# An antibody Fv against a helical face of a Roadblock/LAMTOR2 domain

A glutamine lay at the centre of this site, where both antibody chains met on a largely helical face of the target, a Roadblock/LAMTOR2 domain-containing protein from the Microgenomates group. All structures and binding effects described here were computed, not measured.

Target sequence: MDNQPQPNQYQQVLTDLIKKQMVMLGPNVALGQARKVAGLTVSDDGTVSSISGDPQAVLSAVAKQYMALSGAIAQMTLESIIAKYPGIKI

Starting Fv: VH: EVQLVQSGAEVKKPGSSVKVSCKASGGSLSTDINSWVRQAPGQGLEWMGGIILFFDYINYAQKFQGRVTITADESTSTAYMELSSLRSEDTAVYYCARFPFFERNNGDNVNSWGQGTLVTVSS VL: NFMLTQPHSVSESPGKTVTISCTRSSGSFDKLSVYWYQQRPGSAPTTVIYRNNKRPSGVPDRFSGSIDSSSNSASLTISGLKTEDEADYYCQSLDSRSFYVVFGGGTKLTVL

This is the structural model for those sequences.
């Protein structure tokens, strides 16, 4: 069975990650970090509406922003979310 | 289980360079920390540096900054460490290690160590 | 940067419990940062504890890890010591923000 990730799965992963960070860091900080990443469109509620370019690269960049800020906390958050999407290779 | 296989032992002259390879057999992932650690005879473990491909991120221990270059080729699952301007104090066993940065559901969450590569620097 | 300090050697009798300390010179350990390795002569290291207190599959539950915030130290505890536990033990810390790795100096465990 081919379990390759779809583009909307990256939107779902990124939305989950951003919303979890909004709970942990507050909306202003979490959205501010996500919006620094090129190719990502995020609404005020944390929903990712579009990704342009390589979605793996966008996920990597967003994760890097949060890990630079909160280290192990962001790392644990990302790995719990990625576990829900086995088709996404990290 | 991930196995790391390193290139063979080398004898080098002072002032030369050495490049050691480390190939992963099995489920190597771009999110692993690809580290190089050396151990001089009778001494402890000393981190030299590492690379994590997912983040396009590299860091070197300050002691080796300027002499060590670490690279990785994701397509062949192979990491490389090159140490230049060799001197007798660089005689050591050089290990590669893959440290999982993210915990995985499949149970592959332990650091894997290569078998070690002895580099002897002598005239 | 920071240093990790371990006792040079520890010894204890079979069946007893030993604790090997690993003290961090500055900053704090985080929840993912501490790894412990066992190394026998002529062999590559093997992991006995990862992420502070987790055991890899195949490592006996008599190996445990802990963090003490008040002394800024990590500990490897080995209960029910066996002669096969005689080895060098290294702590390692990973800084998740900078991806920087530090090894302790190592501890020789002798089981008498």
């Amino acid at each position: 069975m081919d379990n390759q990730p779809q583009p909307n799965q990256y939107q779902q992963v990124l939305t989950d990650l951003i919303k979890k960070q909004m709970v942990m860091l507050g909306p202003n900080v979490a959205l501010g970090q996500a919006r620094k990443v090129a190719g990502l469109t995020v609404s005020d509620d944390g929903t990712v509406s579009s990704i342009s370019g390589d979605p793996q690269a966008v996920l990597s960049a967003v994760a890097k922003q949060y890990m630079a800020l909160s280290g192990a906390i962001a790392q644990m958050t990302l790995e719990s979310i990625i576990a829900k999407y086995p088709g996404i290779k990290i | 289980e991930v196995q790391l296989v390193q290139s063979g032992a080398e004898v080098k002259k002072p002032g030369s360079s050495v490049k050691v390879s480390c190939k992963a057999s099995g489920g190597s992932l771009s999110t692993d920390i690809n580290s190089w650690v050396r151990q001089a005879p009778g001494q402890g473990l000393e981190w030299m540096g590492g690379i994590i491909l997912f983040f396009d991120y590299i860091n070197y221990a300050q002691k080796f900054q300027g002499r060590v270059t670490i690279t990785a080729d994701e397509s062949t699952s192979t990491a490389y460490m090159e140490l230049s301007s060799l001197r007798s104090e660089d005689t050591a066993v050089y290990y590669c290690a893959r440290f999982p940065f993210f915990e995985r559901n499949n149970g592959d969450n332990v650091n894997s160590w290569g078998q070690g590569t002895l580099v002897t620097v002598s005239s | 940067n920071f240093m990790l300090t371990q006792p040079h050697s520890v010894s204890e009798s079979p069946g007893k419990t030993v604790t090997i300390s690993c003290t961090r010179s500055s900053g704090s350990f985080d929840k993912l940062s501490v790894y412990w390795y066992q190394q026998r002569p002529g062999s590559a290291p093997t992991t006995v504890i990862y992420r502070n207190n987790k055991r890899p599959s195949g490592v006996p539950d008599r190996f445990s890890g802990s963090i003490d915030s008040s002394s800024n130290s990590a500990s490897l505890t080995i209960s029910g010591l066996k002669t096969e536990d005689e080895a060098d033990y290294y702590c390692q810390s990973l800084d998740s923000r900078s991806f920087y790795v530090v090894f302790g100096g190592g501890t020789k465990l002798t089981v008498l």

Numbering runs sequentially along each chain. Antibody residues are marked heavy or light, and unmarked residues belong to the target.

That glutamine, Gln75, initially hydrogen-bonded to heavy Phe101 and light Ser96. On one side, heavy Phe54 and Phe55 lay along the helix carrying Ser60, Lys64 and Met67. On the other, heavy Phe102 rested against Leu78, Glu79 and Ile90. Each design was made from, and compared with, the best one so far, called the reference.

## The CDR-H2 tip and the surrounding loops

Heavy Leu29 to Phe with heavy Phe54 to Leu was predicted to bind far worse than the starting Fv. Heavy Leu29 had no stable target contact, whereas heavy Phe54 had lain against Ser60 and Ile90, with a backbone hydrogen bond to Ser60. The variant could not be placed reliably, and neither mutation was isolated.

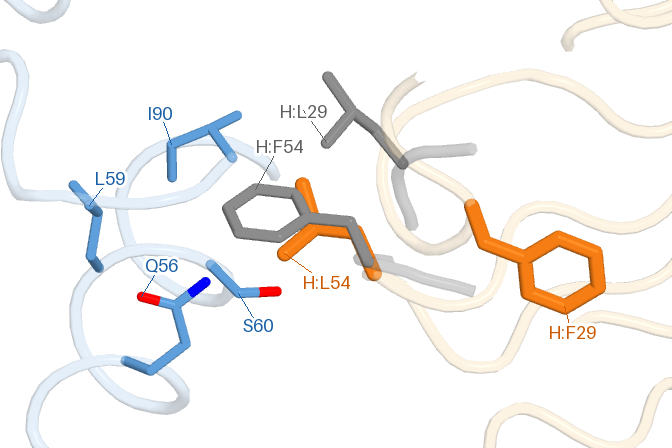
Heavy Phe54 to Leu and Leu29 to Phe, overlaid on the reference pose near Ser60 and Ile90, with old side chains gray, new ones orange and target residues blue. In every panel, a dashed line is a polar contact in that particular model; the description keeps to bonds found in a majority of the models.

Light Leu94 to Tyr left predicted binding about unchanged and was not kept. The tyrosine just reached Gln75, where leucine had made no lasting contact. Meanwhile, light Asp30 and Leu32 lost their packing against Ala72, and heavy Phe102 lost Ile90.

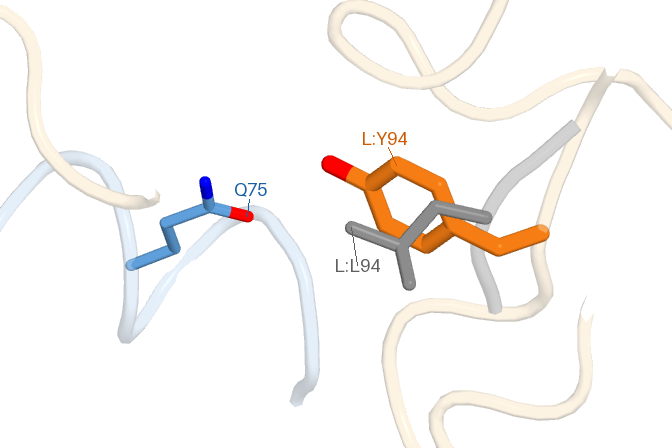
Light Leu94 to Tyr beside target Gln75.

The design combining light Leu32 to Tyr and light Arg51 to Val came out far behind in the prediction. Light Leu32 had covered Ala72, Gln75 and Met76, and light Arg51 had formed a salt bridge with Glu79. Valine cannot supply that charge, and tyrosine may have crowded the helix, but no dependable complex emerged to separate these explanations.

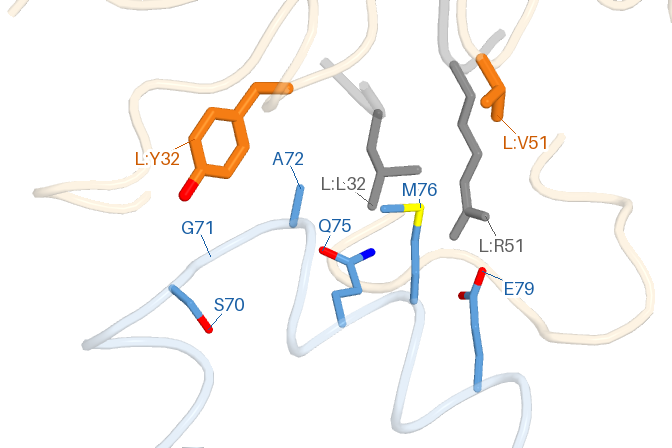
Light Leu32 to Tyr and Arg51 to Val on the reference pose, with Gln75, Met76 and Glu79.

Heavy Leu29 to Ile with heavy Tyr57 to Val was strongly disfavored by the calculation. Of the original pair, only the tyrosine had reached the target, grazing Lys64. The variant's placement was uncertain, and so slight a contact did not explain the loss.

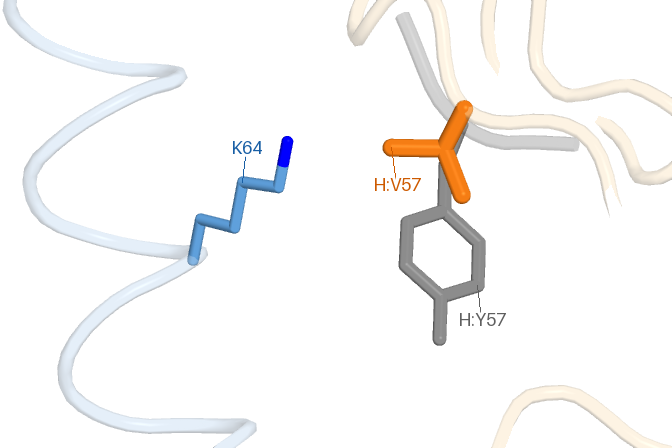
Heavy Tyr57 to Val on the reference pose, beside Lys64.

Together, heavy Phe55 to Leu and light Asp30 to Asn were predicted to weaken binding greatly. The ring had spanned Ala63, Lys64 and Met67, while the aspartate had rested on Ala72. No convincing binding mode remained. Leucine may have covered the helix less well, although the light-chain mutation could also have contributed.

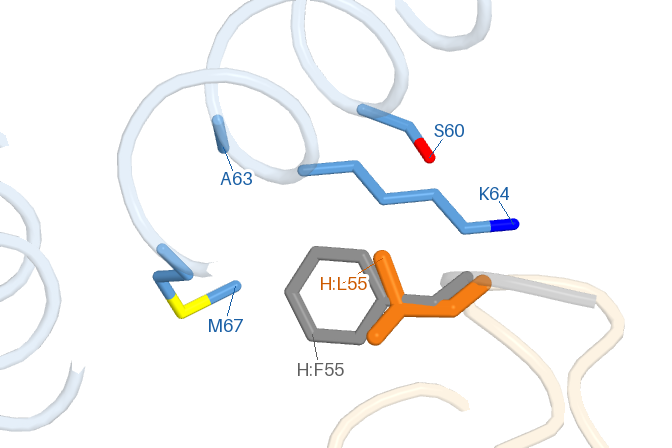
Heavy Phe55 to Leu on the reference pose, with Ala63, Lys64 and Met67.

Heavy Asn105 to Tyr, in CDR-H3, was predicted to diminish binding. The asparagine had no persistent target contact and the variant's position was unresolved, so the contacts offered no explanation.

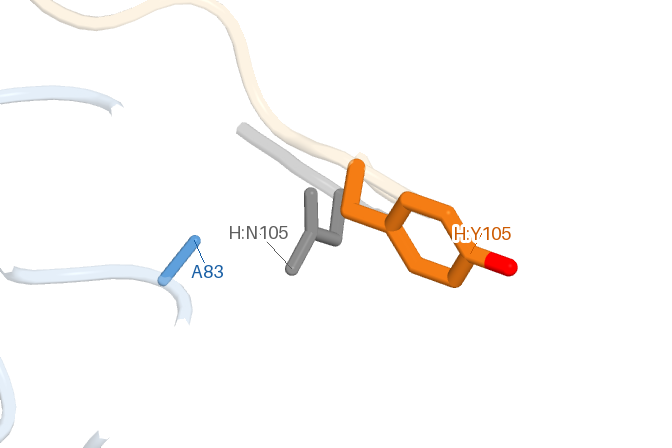
Heavy Asn105 to Tyr, shown with target Ala83.

A design carrying heavy Phe55 to Met and light Arg97 to Val was predicted to bind much worse. It gave no trustworthy complex. Flexible methionine may have been a poor substitute for a flat ring over Lys64 and Met67, but the arginine, which had skimmed the stretch from Met67 to Gly71, was removed at the same time.

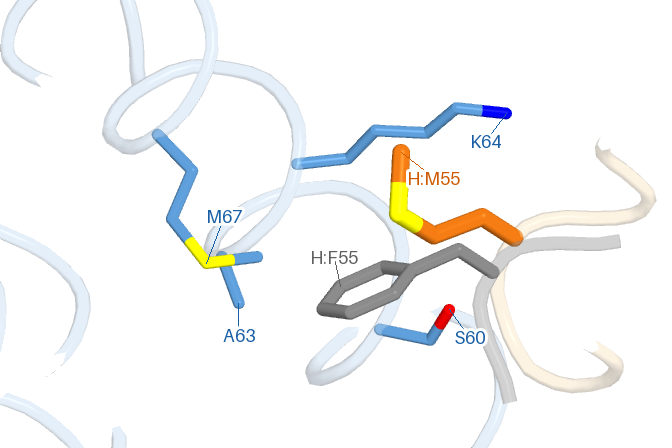
Heavy Phe55 to Met on the reference pose, facing Ala63, Lys64 and Met67.

## The charged flanks at Glu79 and Lys64

Heavy Glu103 to Tyr with light Leu32 to Ile came out ahead in the prediction and became the reference. The glutamate had held a negative charge close to Glu79; tyrosine removed it while preserving the backbone hydrogen bond to that residue. Light Ile32 still covered Ala72, Gln75 and Met76, and heavy Phe55 gained packing against Ser60. Relief of repulsion was a plausible reason, though the isoleucine may have shared in the gain.

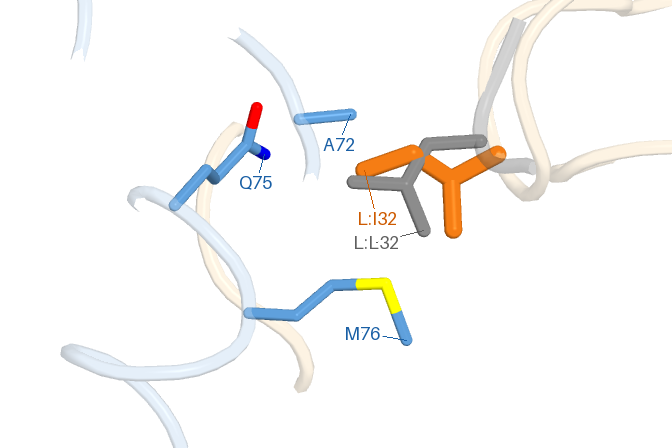
Light Leu32 to Ile among target Ala72, Gln75 and Met76.

Heavy Tyr57 to Thr was predicted to strengthen binding greatly and was carried forward. Where tyrosine had only brushed Lys64, threonine formed a hydrogen bond with it, apparently outweighing the loss of packing between heavy Phe54 and Ile90. The short side chain probably set its hydroxyl at a suitable distance from the lysine. Valine, tried earlier in a pair, has a similar shape but no hydroxyl.

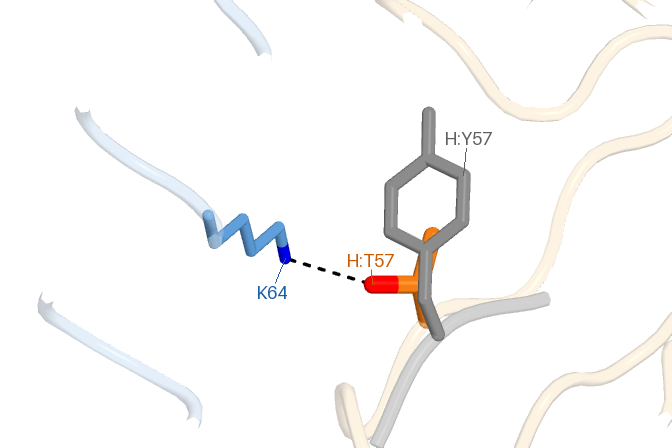
Heavy Tyr57 to Thr beside target Lys64.

On this background, heavy Phe54 to Tyr was heavily disfavored by the calculation. The phenylalanine had sat against Gln56 and Ser60, and the variant found no well-defined position. Since only a hydroxyl was added, the ring tip seemed to lack either room or a partner for a polar group.

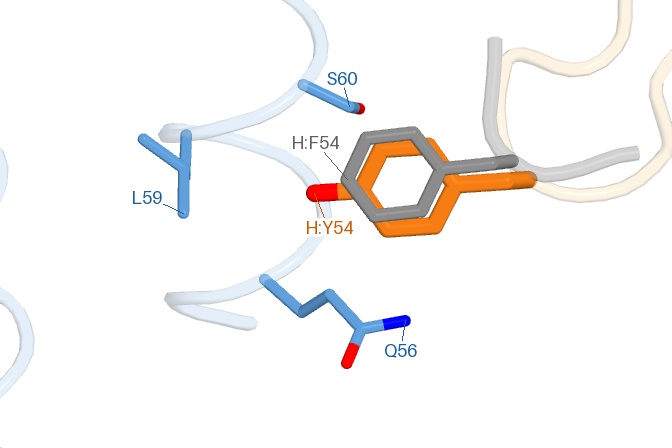
Heavy Phe54 to Tyr on the reference pose, with Gln56, Leu59 and Ser60.

## The Gln75 centre and the CDR-H2 rim

Light Ile32 to Leu with light Leu94 to Tyr was predicted to bind worse. The tyrosine hydrogen-bonded to Gln75, but light Leu32 retained only Gln75, giving up Ala72 and Met76. Light Arg97 also lost Ser70, and the CDR-H2 rings shifted their contacts toward Ala63. The result suggested that isoleucine's branching suited this surface better.

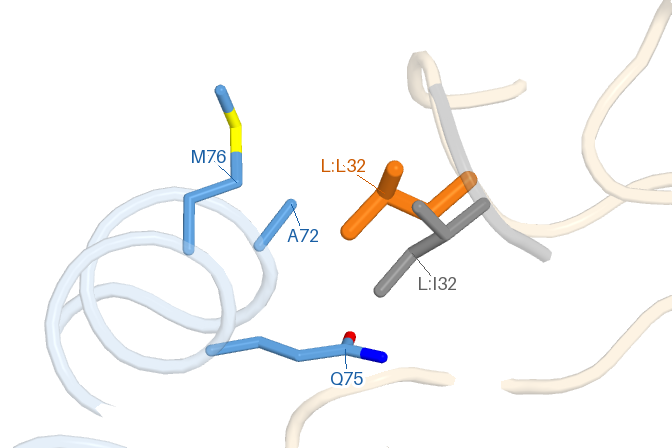
Light Ile32 to Leu with target Ala72, Gln75 and Met76.

Pairing heavy Phe55 to Ser with heavy Asp56 to Tyr was predicted to diminish binding sharply. The ring had covered Ser60, Lys64 and Met67, whereas the aspartate had scarcely met Lys64. No reliable arrangement was obtained. Serine offers little nonpolar surface, which fitted the other losses at heavy position 55, although each involved a second mutation.

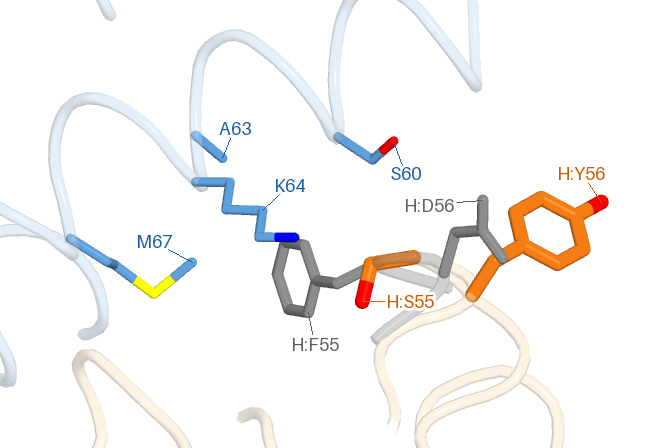
Heavy Phe55 to Ser and Asp56 to Tyr on the reference pose, near Ser60, Lys64 and Met67.

Heavy Leu29 to Phe with light Leu94 to Tyr was predicted to boost binding, and both entered the reference. Light Tyr94 again hydrogen-bonded to Gln75, whose amide suits a hydroxyl partner, while heavy Phe29 made no stable target contact. Heavy Phe102 gained Ile82, heavy Phe54 exchanged Gln56 for Ile90, heavy Phe55 exchanged Ser60 for Ala63, and light Ile32 lost Ala72. Both mutations had appeared in discarded designs, so their value seemed to depend on the surrounding sequence.

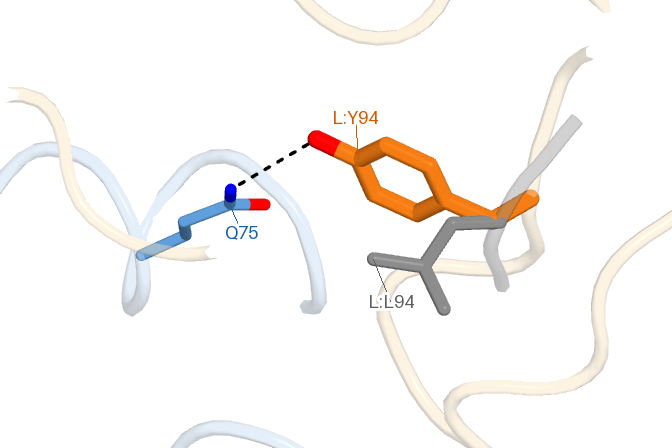
Light Leu94 to Tyr, shown with target Gln75.

Heavy Asp56 to Tyr, now on its own, came out behind in the prediction. The ring merely skirted Ala57, Ser60 and Lys64. Among other shifts, heavy Phe55 lost Ala63 and heavy Phe102 lost Gln75 and Ile82. Added bulk may have tilted the Fv, and removing a negative charge near Lys64 may also have mattered.

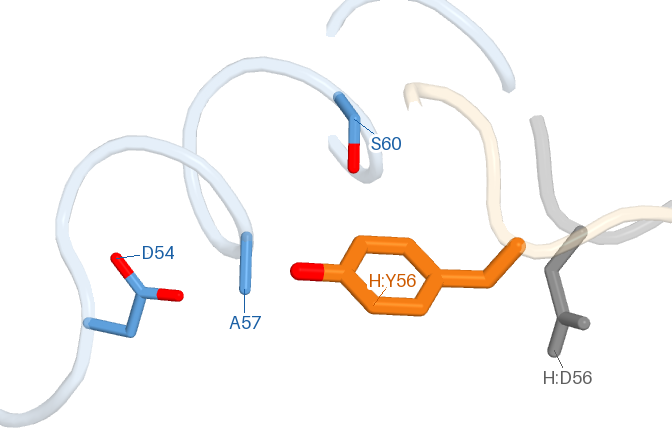
Heavy Asp56 to Tyr near target Asp54, Ala57 and Ser60.

## The CDR-H3 rings and the Lys64 edge

The combination of heavy Thr31 to Val and heavy Phe101 to Thr was predicted to bind far worse. Heavy Thr31 had touched Ile90, and heavy Phe101 had bridged Met67 and Gln75. Threonine was probably too short to span that gap, but with two mutations and no secure model of the complex, the cause remained open.

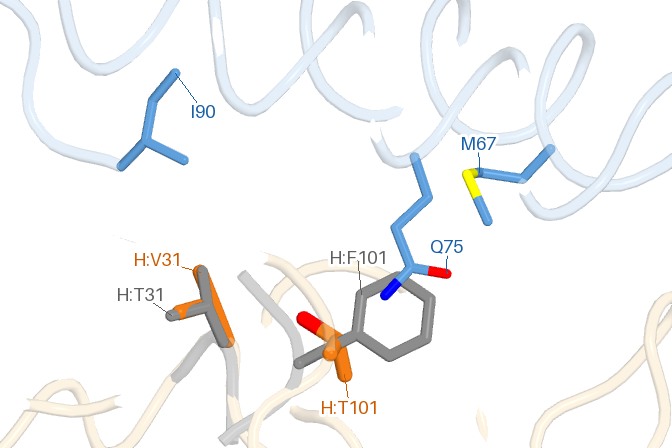
Heavy Phe101 to Thr and Thr31 to Val on the reference pose, with Met67, Gln75 and Ile90.

Heavy Phe54 to Leu with heavy Phe102 to Leu was disfavored by the calculation. Heavy Leu54 preserved the contacts with Ser60 and Ile90. Heavy Leu102, however, reached only Leu78, where the ring had also met Gln75, Glu79, Ile82 and Ile90. That shrunken footprint pointed to heavy position 102 as the likelier cause.

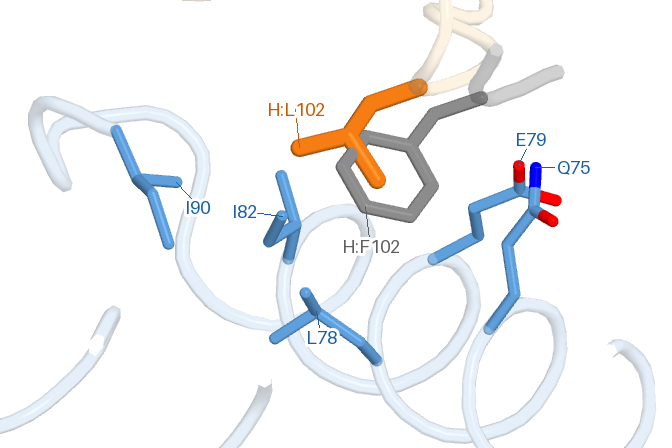
Heavy Phe102 to Leu among target Gln75, Leu78, Glu79, Ile82 and Ile90.

With heavy Phe102 to Tyr and light Arg97 to Asn, the design came out far behind in the prediction. Its orientation on the target was undetermined. A hydroxyl may have been unwelcome among Leu78, Ile82 and Ile90, although the arginine that had leaned on Ala68 was also gone.

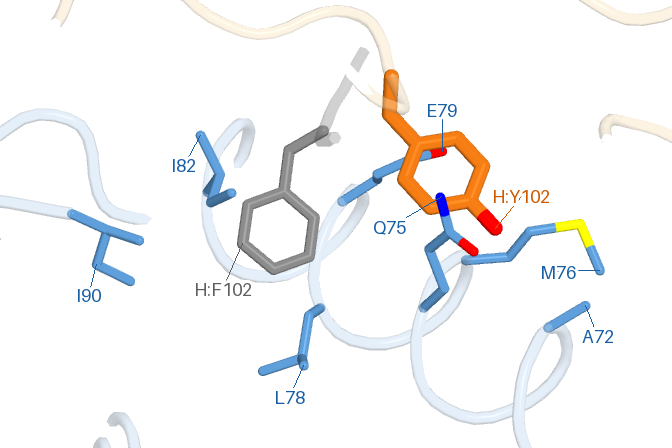
Heavy Phe102 to Tyr on the reference pose, near Leu78, Glu79, Ile82 and Ile90.

Heavy Thr57 to Asp was predicted to weaken binding severely. A salt bridge replaced the hydrogen bond to Lys64, yet across the interface heavy Phe102 lost its packing against Ile82, as did heavy Tyr103 against Glu79. The ion pair may not have repaid the cost of stripping water from a carboxylate, or may have drawn the Fv out of register.

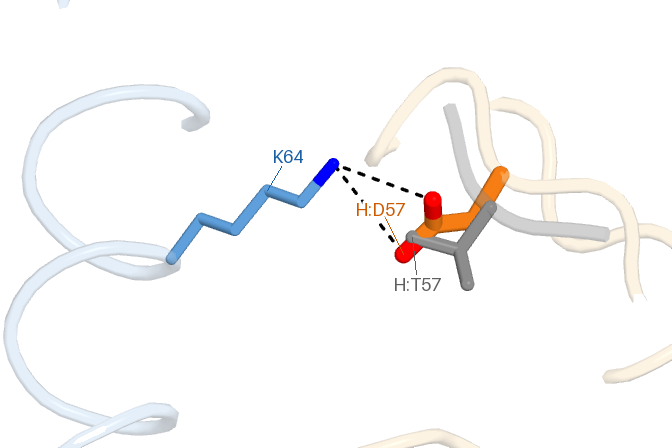
Heavy Thr57 to Asp beside target Lys64.

## The interface as a whole

The best design carried heavy Leu29 to Phe, Tyr57 to Thr and Glu103 to Tyr, with light Leu32 to Ile and Leu94 to Tyr. It was predicted to bind far better than the starting Fv, and its interface was modelled with confidence.

Final Fv: VH: EVQLVQSGAEVKKPGSSVKVSCKASGGSFSTDINSWVRQAPGQGLEWMGGIILFFDTINYAQKFQGRVTITADESTSTAYMELSSLRSEDTAVYYCARFPFFYRNNGDNVNSWGQGTLVTVSS VL: NFMLTQPHSVSESPGKTVTISCTRSSGSFDKISVYWYQQRPGSAPTTVIYRNNKRPSGVPDRFSGSIDSSSNSASLTISGLKTEDEADYYCQSYDSRSFYVVFGGGTKLTVL

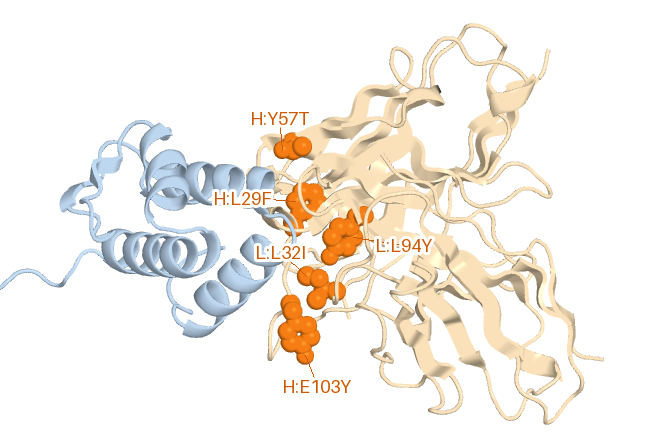
The whole final complex, with the target pale blue, the Fv pale orange and side chains that differ from the start as orange spheres.

The predictions favored phenylalanines at heavy positions 54, 55, 101 and 102, covering the surface from Ser60 and Met67 to Ile82 and Ile90. Every design that replaced one fell behind, although only heavy Phe54 was mutated alone. Around these rings, the calculation preferred a short, neutral hydroxyl side chain at heavy position 57 for Lys64. As parts of pairs, it also favored uncharged tyrosine at heavy position 103 beside Glu79, and light Ile32 and Tyr94 at Gln75. Light Arg51 remained the positive partner of Glu79.

The changes to avoid, by the same predictions, were shrinking or hydroxylating the core rings, placing tyrosine at heavy position 56 or 105, and probably leaving an acid next to Glu79. Opposite charge alone was not enough: at Lys64, threonine's hydrogen bond was strongly favored over aspartate's salt bridge.